The target is a [ribosomal protein bS18]-alanine N-acetyltransferase from unclassified Lachnospiraceae: MSKIQILRLTPEDAAAAAGVEKACFSAPWSENVYHATLLLPYAHYFGAFDGELLIGTCGLQAPCGDGEISNVAVLPSYRRQGIAHDLLETTLRESEPYVTTGDCTLEVREGNIAARSLYESFGFVIEGRRRNYYTDPPEDALIMWRRGKREHL

The starting design is a 93-residue minibinder: NKIKLYEEIIKQLDEIGEVYEKGEAGEETKEQLKAVAKYVVDNLDVLDDEDEEFIKKFIKNDNSTIEEELEAVRRLLRGVRRDYRRALRNLRQ

Predicted complex (target, then binder):
Amino acid sequence: MSKIQILRLTPEDAAAAAGVEKACFSAPWSENVYHATLLLPYAHYFGAFDGELLIGTCGLQAPCGDGEISNVAVLPSYRRQGIAHDLLETTLRESEPYVTTGDCTLEVREGNIAARSLYESFGFVIEGRRRNYYTDPPEDALIMWRRGKREHL
Amino acid sequence: NKIKLYEEIIKQLDEIGEVYEKGEAGEETKEQLKAVAKYVVDNLDVLDDEDEEFIKKFIKNDNSTIEEELEAVRRLLRGVRRDYRRALRNLRQ
């Protein structure tokens, strides 16, 4: 039986990550964009591996202390096995020292009920909307936040 | 080219934020921040409704606190960065 391992991505993984992008998104990142992103000191990206095969990704960037989550994807044949949950859990845990505000945010298609349910299970709440943020098809993004503690709420 | 524009705005906002964090911000820093904020609100559709409302009020507030000014930097940065990441998805190779 295959054993899925979750590992930090390195710049050498950019081609494989672009492959996951192509399989999961209508407007995928290129290998060059992914490679440049993996070199950023504030980027924290993780991959799910079935042996040597990359089958899912999750990324977080924290350039100003808020965690900006993106590139959450699992290949269609590997879905509904808890892999996206494990990727997100690892990404949030390993990025905690860099998310100095304690807050994380993401964008998700309004109609993506599965992804929304996953994010809600981690404490993300819908707080905003960007109309027609996505293409192919056109669709609104919901802006979700996972808020940390506040000293003076 | 929107990617280059977003990169320039992000760079300016990062530099402004550093000045505030070092405690070196003065009236010139606030004037720079308001100019960037006004440009973003007037020329780019990168803020959600709540952030746009905050920034519009900030632009008109002559008596903002340092905390409010740093919050404006953060709201502007995340809006522009969100659209920058989207623009990277449309980049042709």
């Amino acid at each position: 039986m295959s054993k899925i391992q979750i590992l930090r991505l390195t710049p050498e993984d950019a081609a494989a990550a672009a492959g996951v992008e192509k399989a999961c998104f209508s407007a995928p990142w290129s290998e060059n964009v992914y490679h440049a992103t993996l070199l950023l000191p504030y980027a924290h990206y993780f991959g799910a591996f079935d042996g040597e095969l990359l089958i899912g990704t999750c990324g977080l960037q924290a350039p100003c202390g808020d965690g900006e989550i993106s590139n959450v994807a699992v290949l269609p044949s590997y879905r509904r096995q808890g892999i996206a949950h494990d990727l997100l859990e690892t990404t949030l845990r390993e990025s905690e020292p860099y998310v100095t505000t304690g807050d994380c945010t993401l964008e998700v298609r309004e109609g993506n009920i599965a992804a929304r349910s996953l994010y809600e299970s981690f404490g993300f709440v819908i707080e905003g909307r960007r109309r027609n943020y996505y293409t192919d098809p056109p669709e609104d993004a919901l802006i979700m936040w996972r808020r940390g503690k506040r000293e003076h709420l | 080219n929107k990617i280059k524009l977003y990169e320039e705005i992000i760079k300016q906002l990062d530099e402004i934020g550093e000045v505030y964090e070092k405690g070196e911000a003065g009236e010139e820093t606030k004037e720079q921040l308001k100019a960037v904020a006004k440009y973003v609100v007037d020329n780019l559709d990168v803020l959600d409704d709540e952030d746009e409302e905050f920034i519009k009020k900030f632009i008109k507030n002559d008596n903002s606190t340092i905390e409010e000014e740093l919050e404006a930097v953060r709201r502007l940065l995340r809006g522009v960065r969100r659209d920058y990441r989207r623009a990277l998805r449309n980049l042709r190779q």

The site is built mostly from target loops and strands. It mixes acidic residues (E21, D66, E68, E107) with aromatic ones (F25, W29, Y133, W145) and the basic R130. The binder meets it mainly through helix 4. Every structure and outcome here reflects a computed view of the interface, and none comes from a laboratory measurement. Edits always name binder residues, and each variant is compared with the best design so far, called the parent sequence.

If we introduce R85M in helix 4, predicted binding holds steady. The arginine forms salt bridges with target E68 and E107, whereas methionine rests against target W29, and binder D48 and D49 pick up contacts of their own. These gains may offset the lost charge pairs. The parent sequence stays as it is.

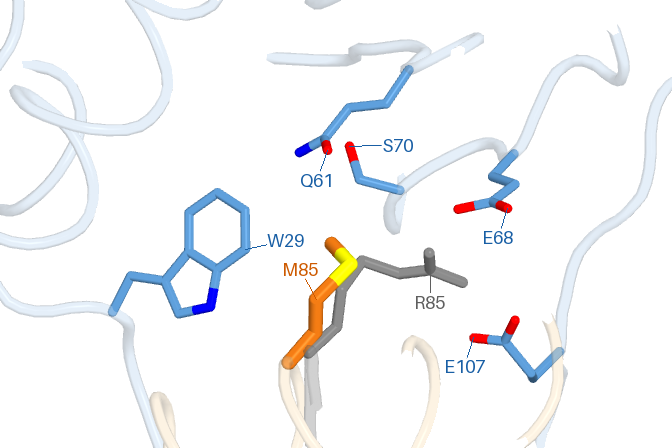
R85M, with the old side chain in gray, the new one in orange, and target residues including W29, E68 and E107 in blue. Throughout, dashed lines are the polar contacts of just the one model drawn; only those that persist from model to model count as bonds in the text.

If R81M is introduced into helix 4, binding is predicted to improve. Methionine gives up a hydrogen bond to target Q61 and a salt bridge to target E68 but stays against target P63. A flexible nonpolar chain may suit the proline ring without the cost of stripping water from a charge. R81M is carried forward.

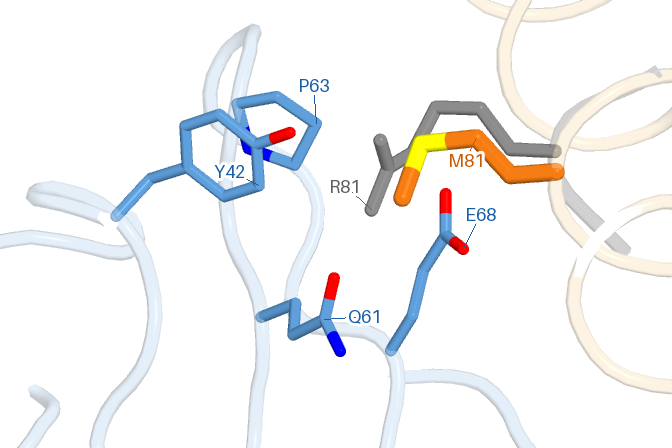
R81M beside target Y42, Q61, P63 and E68.

The next variant models R78N, one turn earlier, and it appears to impair binding severely. R78 pairs with target D66 and lies against target W145, and with asparagine the binder cannot be placed reliably. The short, neutral side chain probably replaces neither interaction.

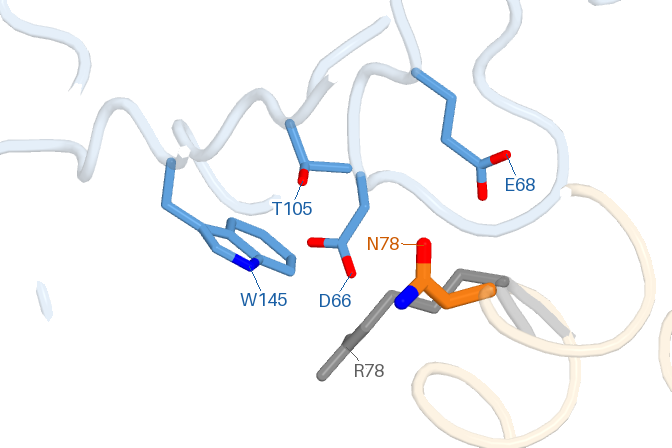
R78N laid onto the parent's pose, near target D66 and W145.

Given L88W, late in helix 4, the variant is expected to fall far short of the parent sequence. Leucine fits against target W29 and V33, but no convincing complex emerges with tryptophan. Both are hydrophobic, so excess bulk is a likely cause.

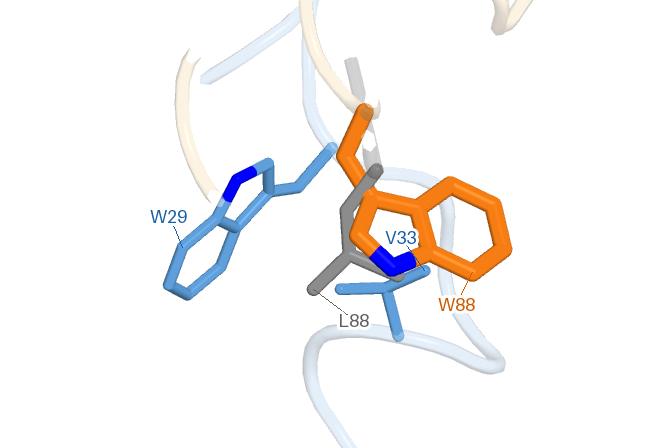
L88W beside target W29 and V33.

With R82K in helix 4, we see looser predicted binding. Lysine still touches target E107 and Y133 and keeps the backbone hydrogen bond to the latter. It loses the salt bridge to target E107, the hydrogen bond to target T105 and the contact with target I143. Since the charge is unchanged, arginine's reach and broad guanidinium group seem to matter.

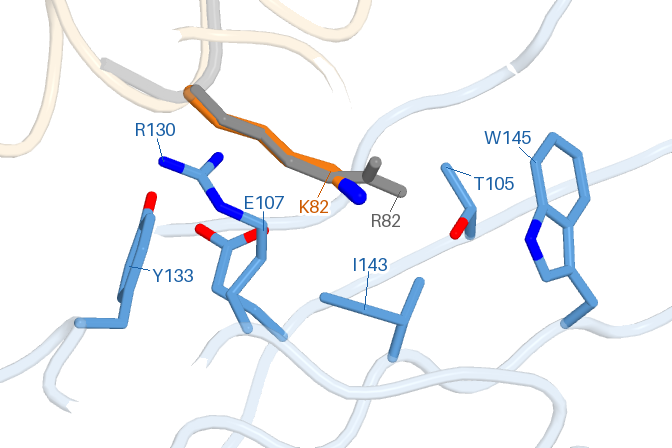
R82K among target T105, E107, Y133 and I143.

If E71A is introduced into helix 4, modeled binding improves. The glutamate has no lasting partner on the target, while alanine nestles against target L153. A small, helix-favoring nonpolar residue plausibly suits that neighbor, enough to outweigh a lost backbone hydrogen bond from binder D45 to target R130. E71A joins R81M in the parent sequence.

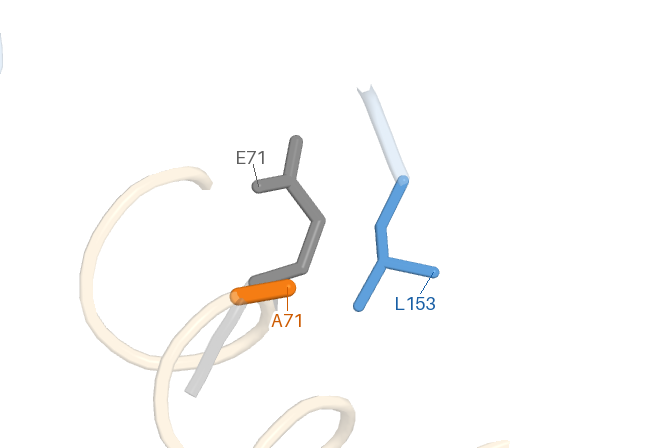
E71A beside target L153.

Modeled together, R74Y and L77F in helix 4 appear to damage binding badly. R74 hydrogen-bonds to the backbone of target C64 and touches target D66 and T101, while L77 sits on target P63. The variant has no dependable bound arrangement. Aromatic rings may crowd this target loop, though either edit could be responsible.

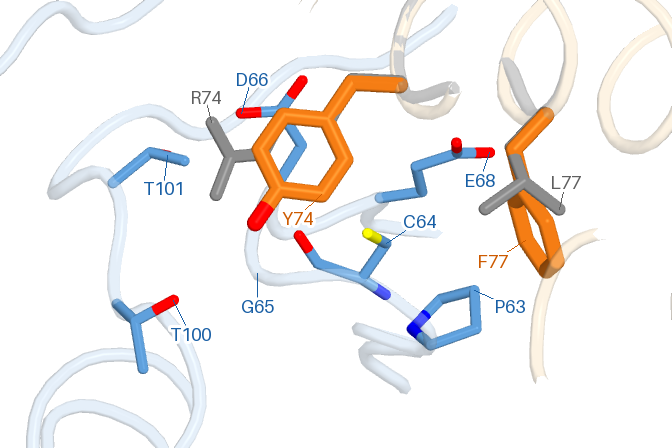
R74Y and L77F laid onto the parent's pose, near target P63, C64, D66 and T101.

Given R75L in the same helix, we expect much weaker binding than the parent sequence offers. Leucine's side chain cannot make the arginine's hydrogen bond to the backbone of target L153, and the binder's placement becomes uncertain. That bond alone hardly explains so large a drop.

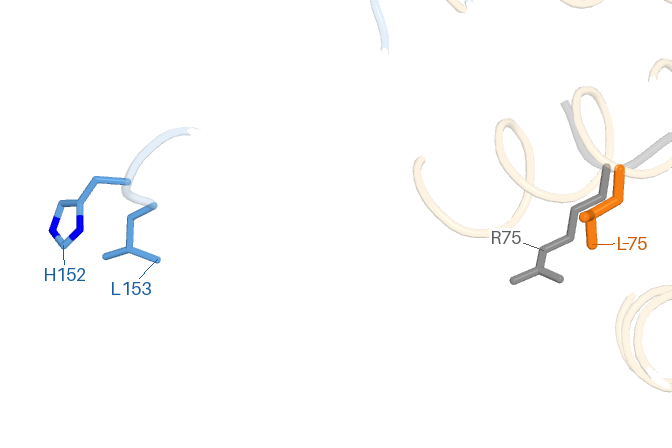
R75L beside target H152 and L153.

If we introduce R86D in helix 4, the prediction is looser binding. Aspartate removes a positive charge near target R130 and still touches target Y133, which looks favorable locally. Elsewhere, however, binder R85 loses its salt bridge to target E107, binder L88 leaves target W29, and binder M81 trades target Q61 for Y42. These wider shifts may cost more than the relief of repulsion gains.

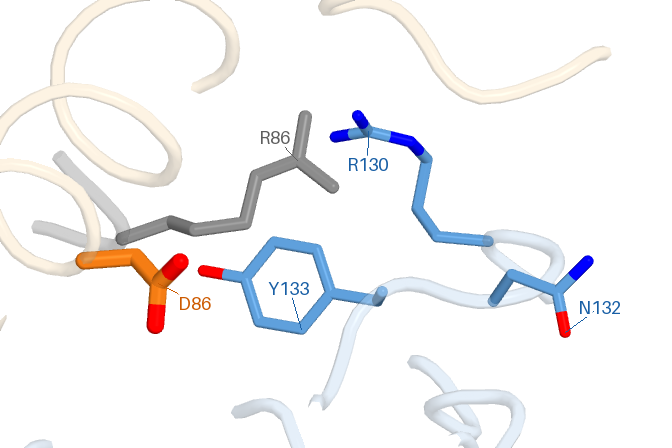
R86D near target R130, N132 and Y133.

If R74K and R75E are introduced together, binding is predicted to weaken. Lysine keeps only a contact with target C64, without the hydrogen bond, and glutamate lets go of target L153. Binder L77 also leaves target P63, and binder R85 no longer pairs with target E107. The missing hydrogen bonds may contribute, but the two edits cannot be separated.

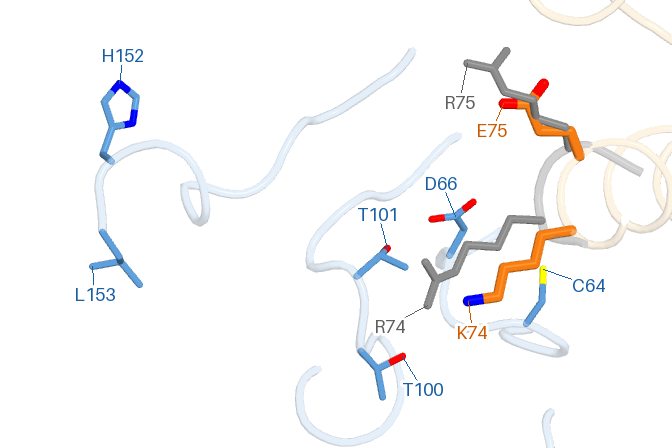
R74K and R75E near target C64, D66, T101 and L153.

What is modeled next is E68P, early in binder helix 4, and it appears to impair binding greatly. The glutamate only grazes target L153, yet the variant finds no reliable fit. Proline lacks the backbone hydrogen a helix relies on, so distortion is a likelier explanation than the lost contact.

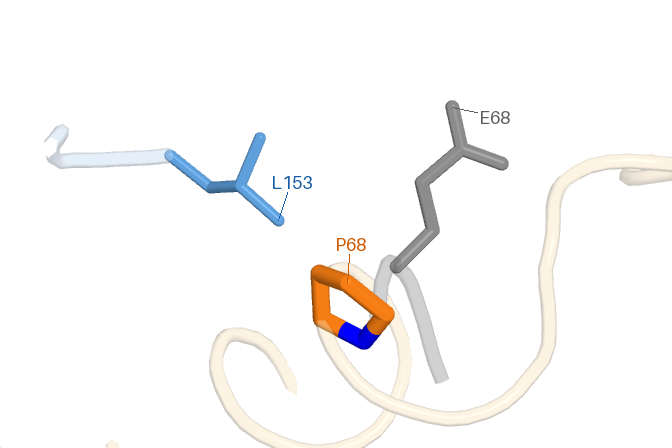
Binder E68P laid onto the parent's pose, near target L153.

Given E67V and R85F, both in helix 4, the variant is expected to bind far less well than the parent sequence. Valine loses a faint contact with target L153. Phenylalanine exchanges the salt bridges to target E68 and E107 for contact with target W29 and Q61, while binder R82 gains a bridge to target E68 and leaves target I143. R85M gives up the same bridges at no apparent cost, so the rigid ring or the valine may be at fault.

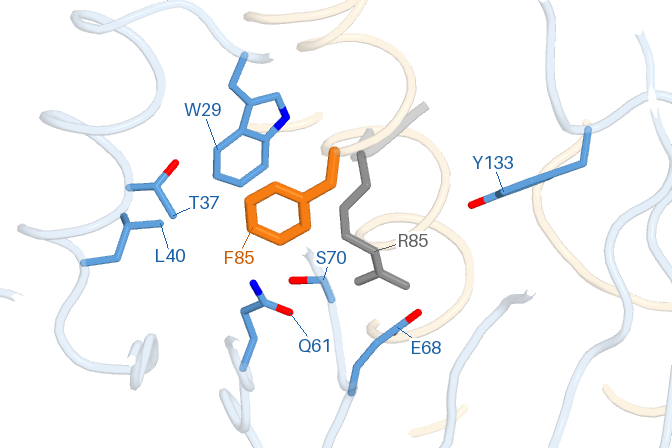
R85F among target W29, Q61, E68 and Y133.

Introducing R82Y gives looser computed binding. Tyrosine lies against target R130 and Y133 but loses the salt bridge to target E107, the contact with target I143 and the backbone hydrogen bond. Binder D83 also stops pairing with target R130. As with lysine, the result suggests that this spot prefers arginine's combination of charge and shape.

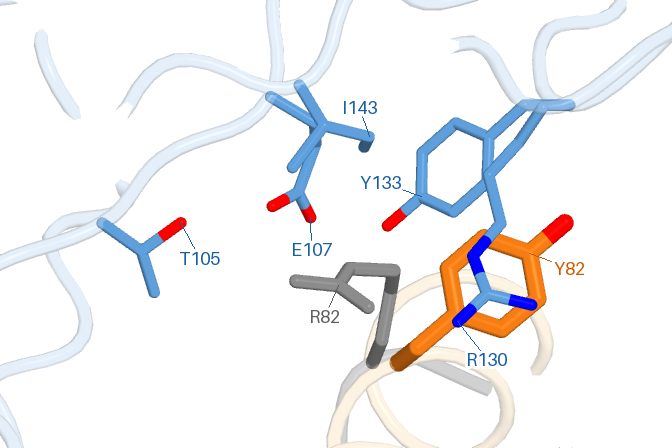
R82Y among target E107, R130, Y133 and I143.

If D14V in helix 1 and R86Q in helix 4 are introduced, predicted binding improves greatly. Valine meets target Y42 as the aspartate does, but offers the ring a nonpolar surface. Glutamine removes the like charge near target R130 and touches target Y134 as well as Y133, while binder F54 now reaches target L153. R86D suggests that removing repulsion is not sufficient, and neither edit here can claim the gain alone. Both are carried forward.

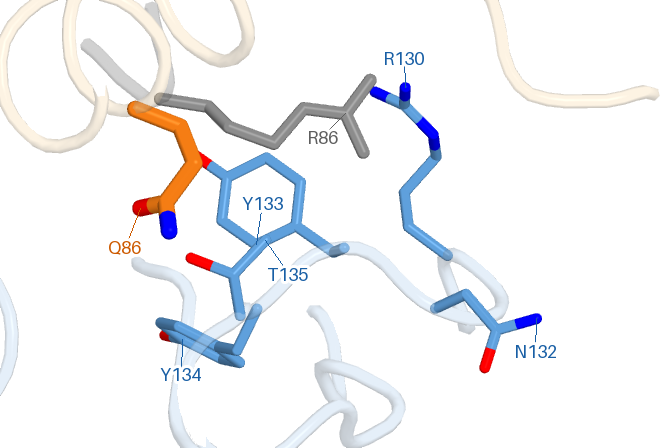
R86Q near target R130, Y133 and Y134.

Here the model has F54L in helix 3 and R89E in helix 4, and binding appears to suffer heavily. Leucine loses the contact with target L153, as do binder A71 and R75. R89 pairs with target E21, lies against target F25, A27 and W29, and hydrogen-bonds to that alanine's backbone. Glutamate still touches target A27 but otherwise turns to target Y134 and T135. Reversing the charge near an acid is a plausible cause, although F54L may share the blame.

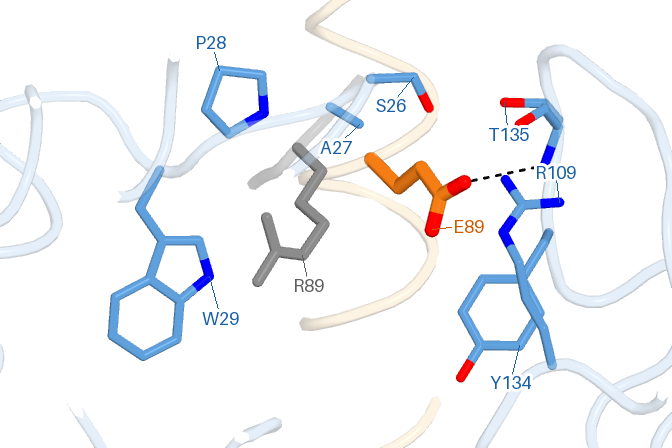
R89E near target A27, W29, Y134 and T135.

Given D48E in a binder loop, the variant is expected to roughly equal the parent sequence in binding. The longer acid turns a glancing contact with target R130 into a salt bridge. Meanwhile, hydrogen bonds from binder V46 to target R130 and from binder R82 to target T105 disappear, perhaps cancelling the gain. The edit is not kept.

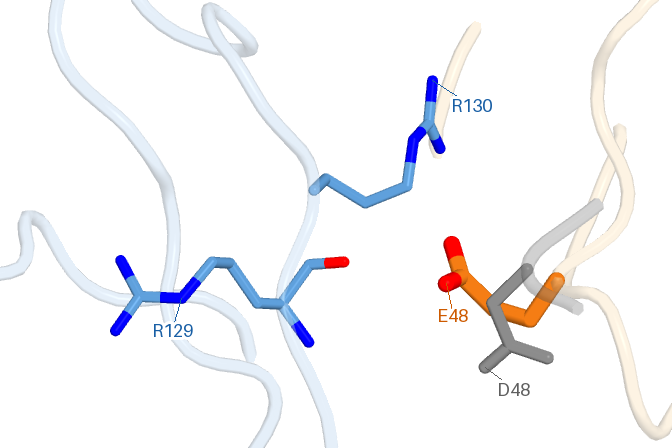
D48E beside target R129 and R130.

The best design carries D14V, E71A, R81M and R86Q, and is predicted to bind far better than the start, with a confidently modeled interface: NKIKLYEEIIKQLVEIGEVYEKGEAGEETKEQLKAVAKYVVDNLDVLDDEDEEFIKKFIKNDNSTIEEELAAVRRLLRGVMRDYRQALRNLRQ

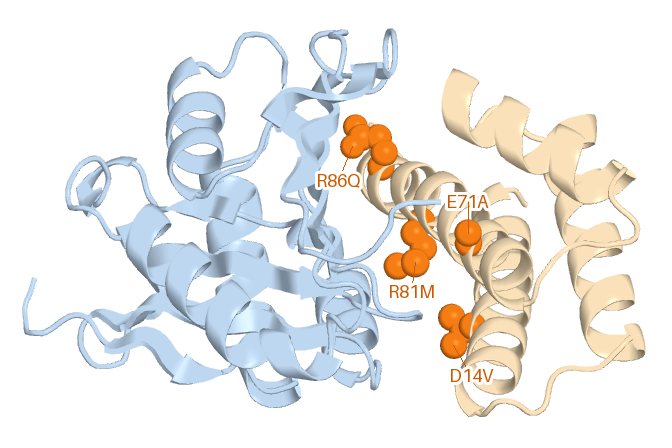
The final complex, with the target in pale blue, the binder in pale orange, and side chains that differ from the start as orange spheres.

For this target, the predictions favor a helix that presents arginines to acidic side chains and exposed backbone. Binder R78 and R82 pair with target D66 and E107, respectively, and binder R75 reaches the backbone of target L153. Binder R74 and R89 also seem worth keeping, though that evidence comes from paired edits.

Around these, the predictions favor uncharged binder residues of modest bulk: methionine at 81 against target P63, alanine at 71 against target L153, leucine at 88 against target W29 and V33, and, as a pair, valine at 14 and glutamine at 86 against target tyrosines. Salt bridges are not equally valuable, since removing those at binder position 85 with methionine or adding one at 48 changes little. The predictions argue against replacing the anchoring arginines, even with lysine, and against aspartate at 86, tryptophan at 88 or proline at 68 in the binder.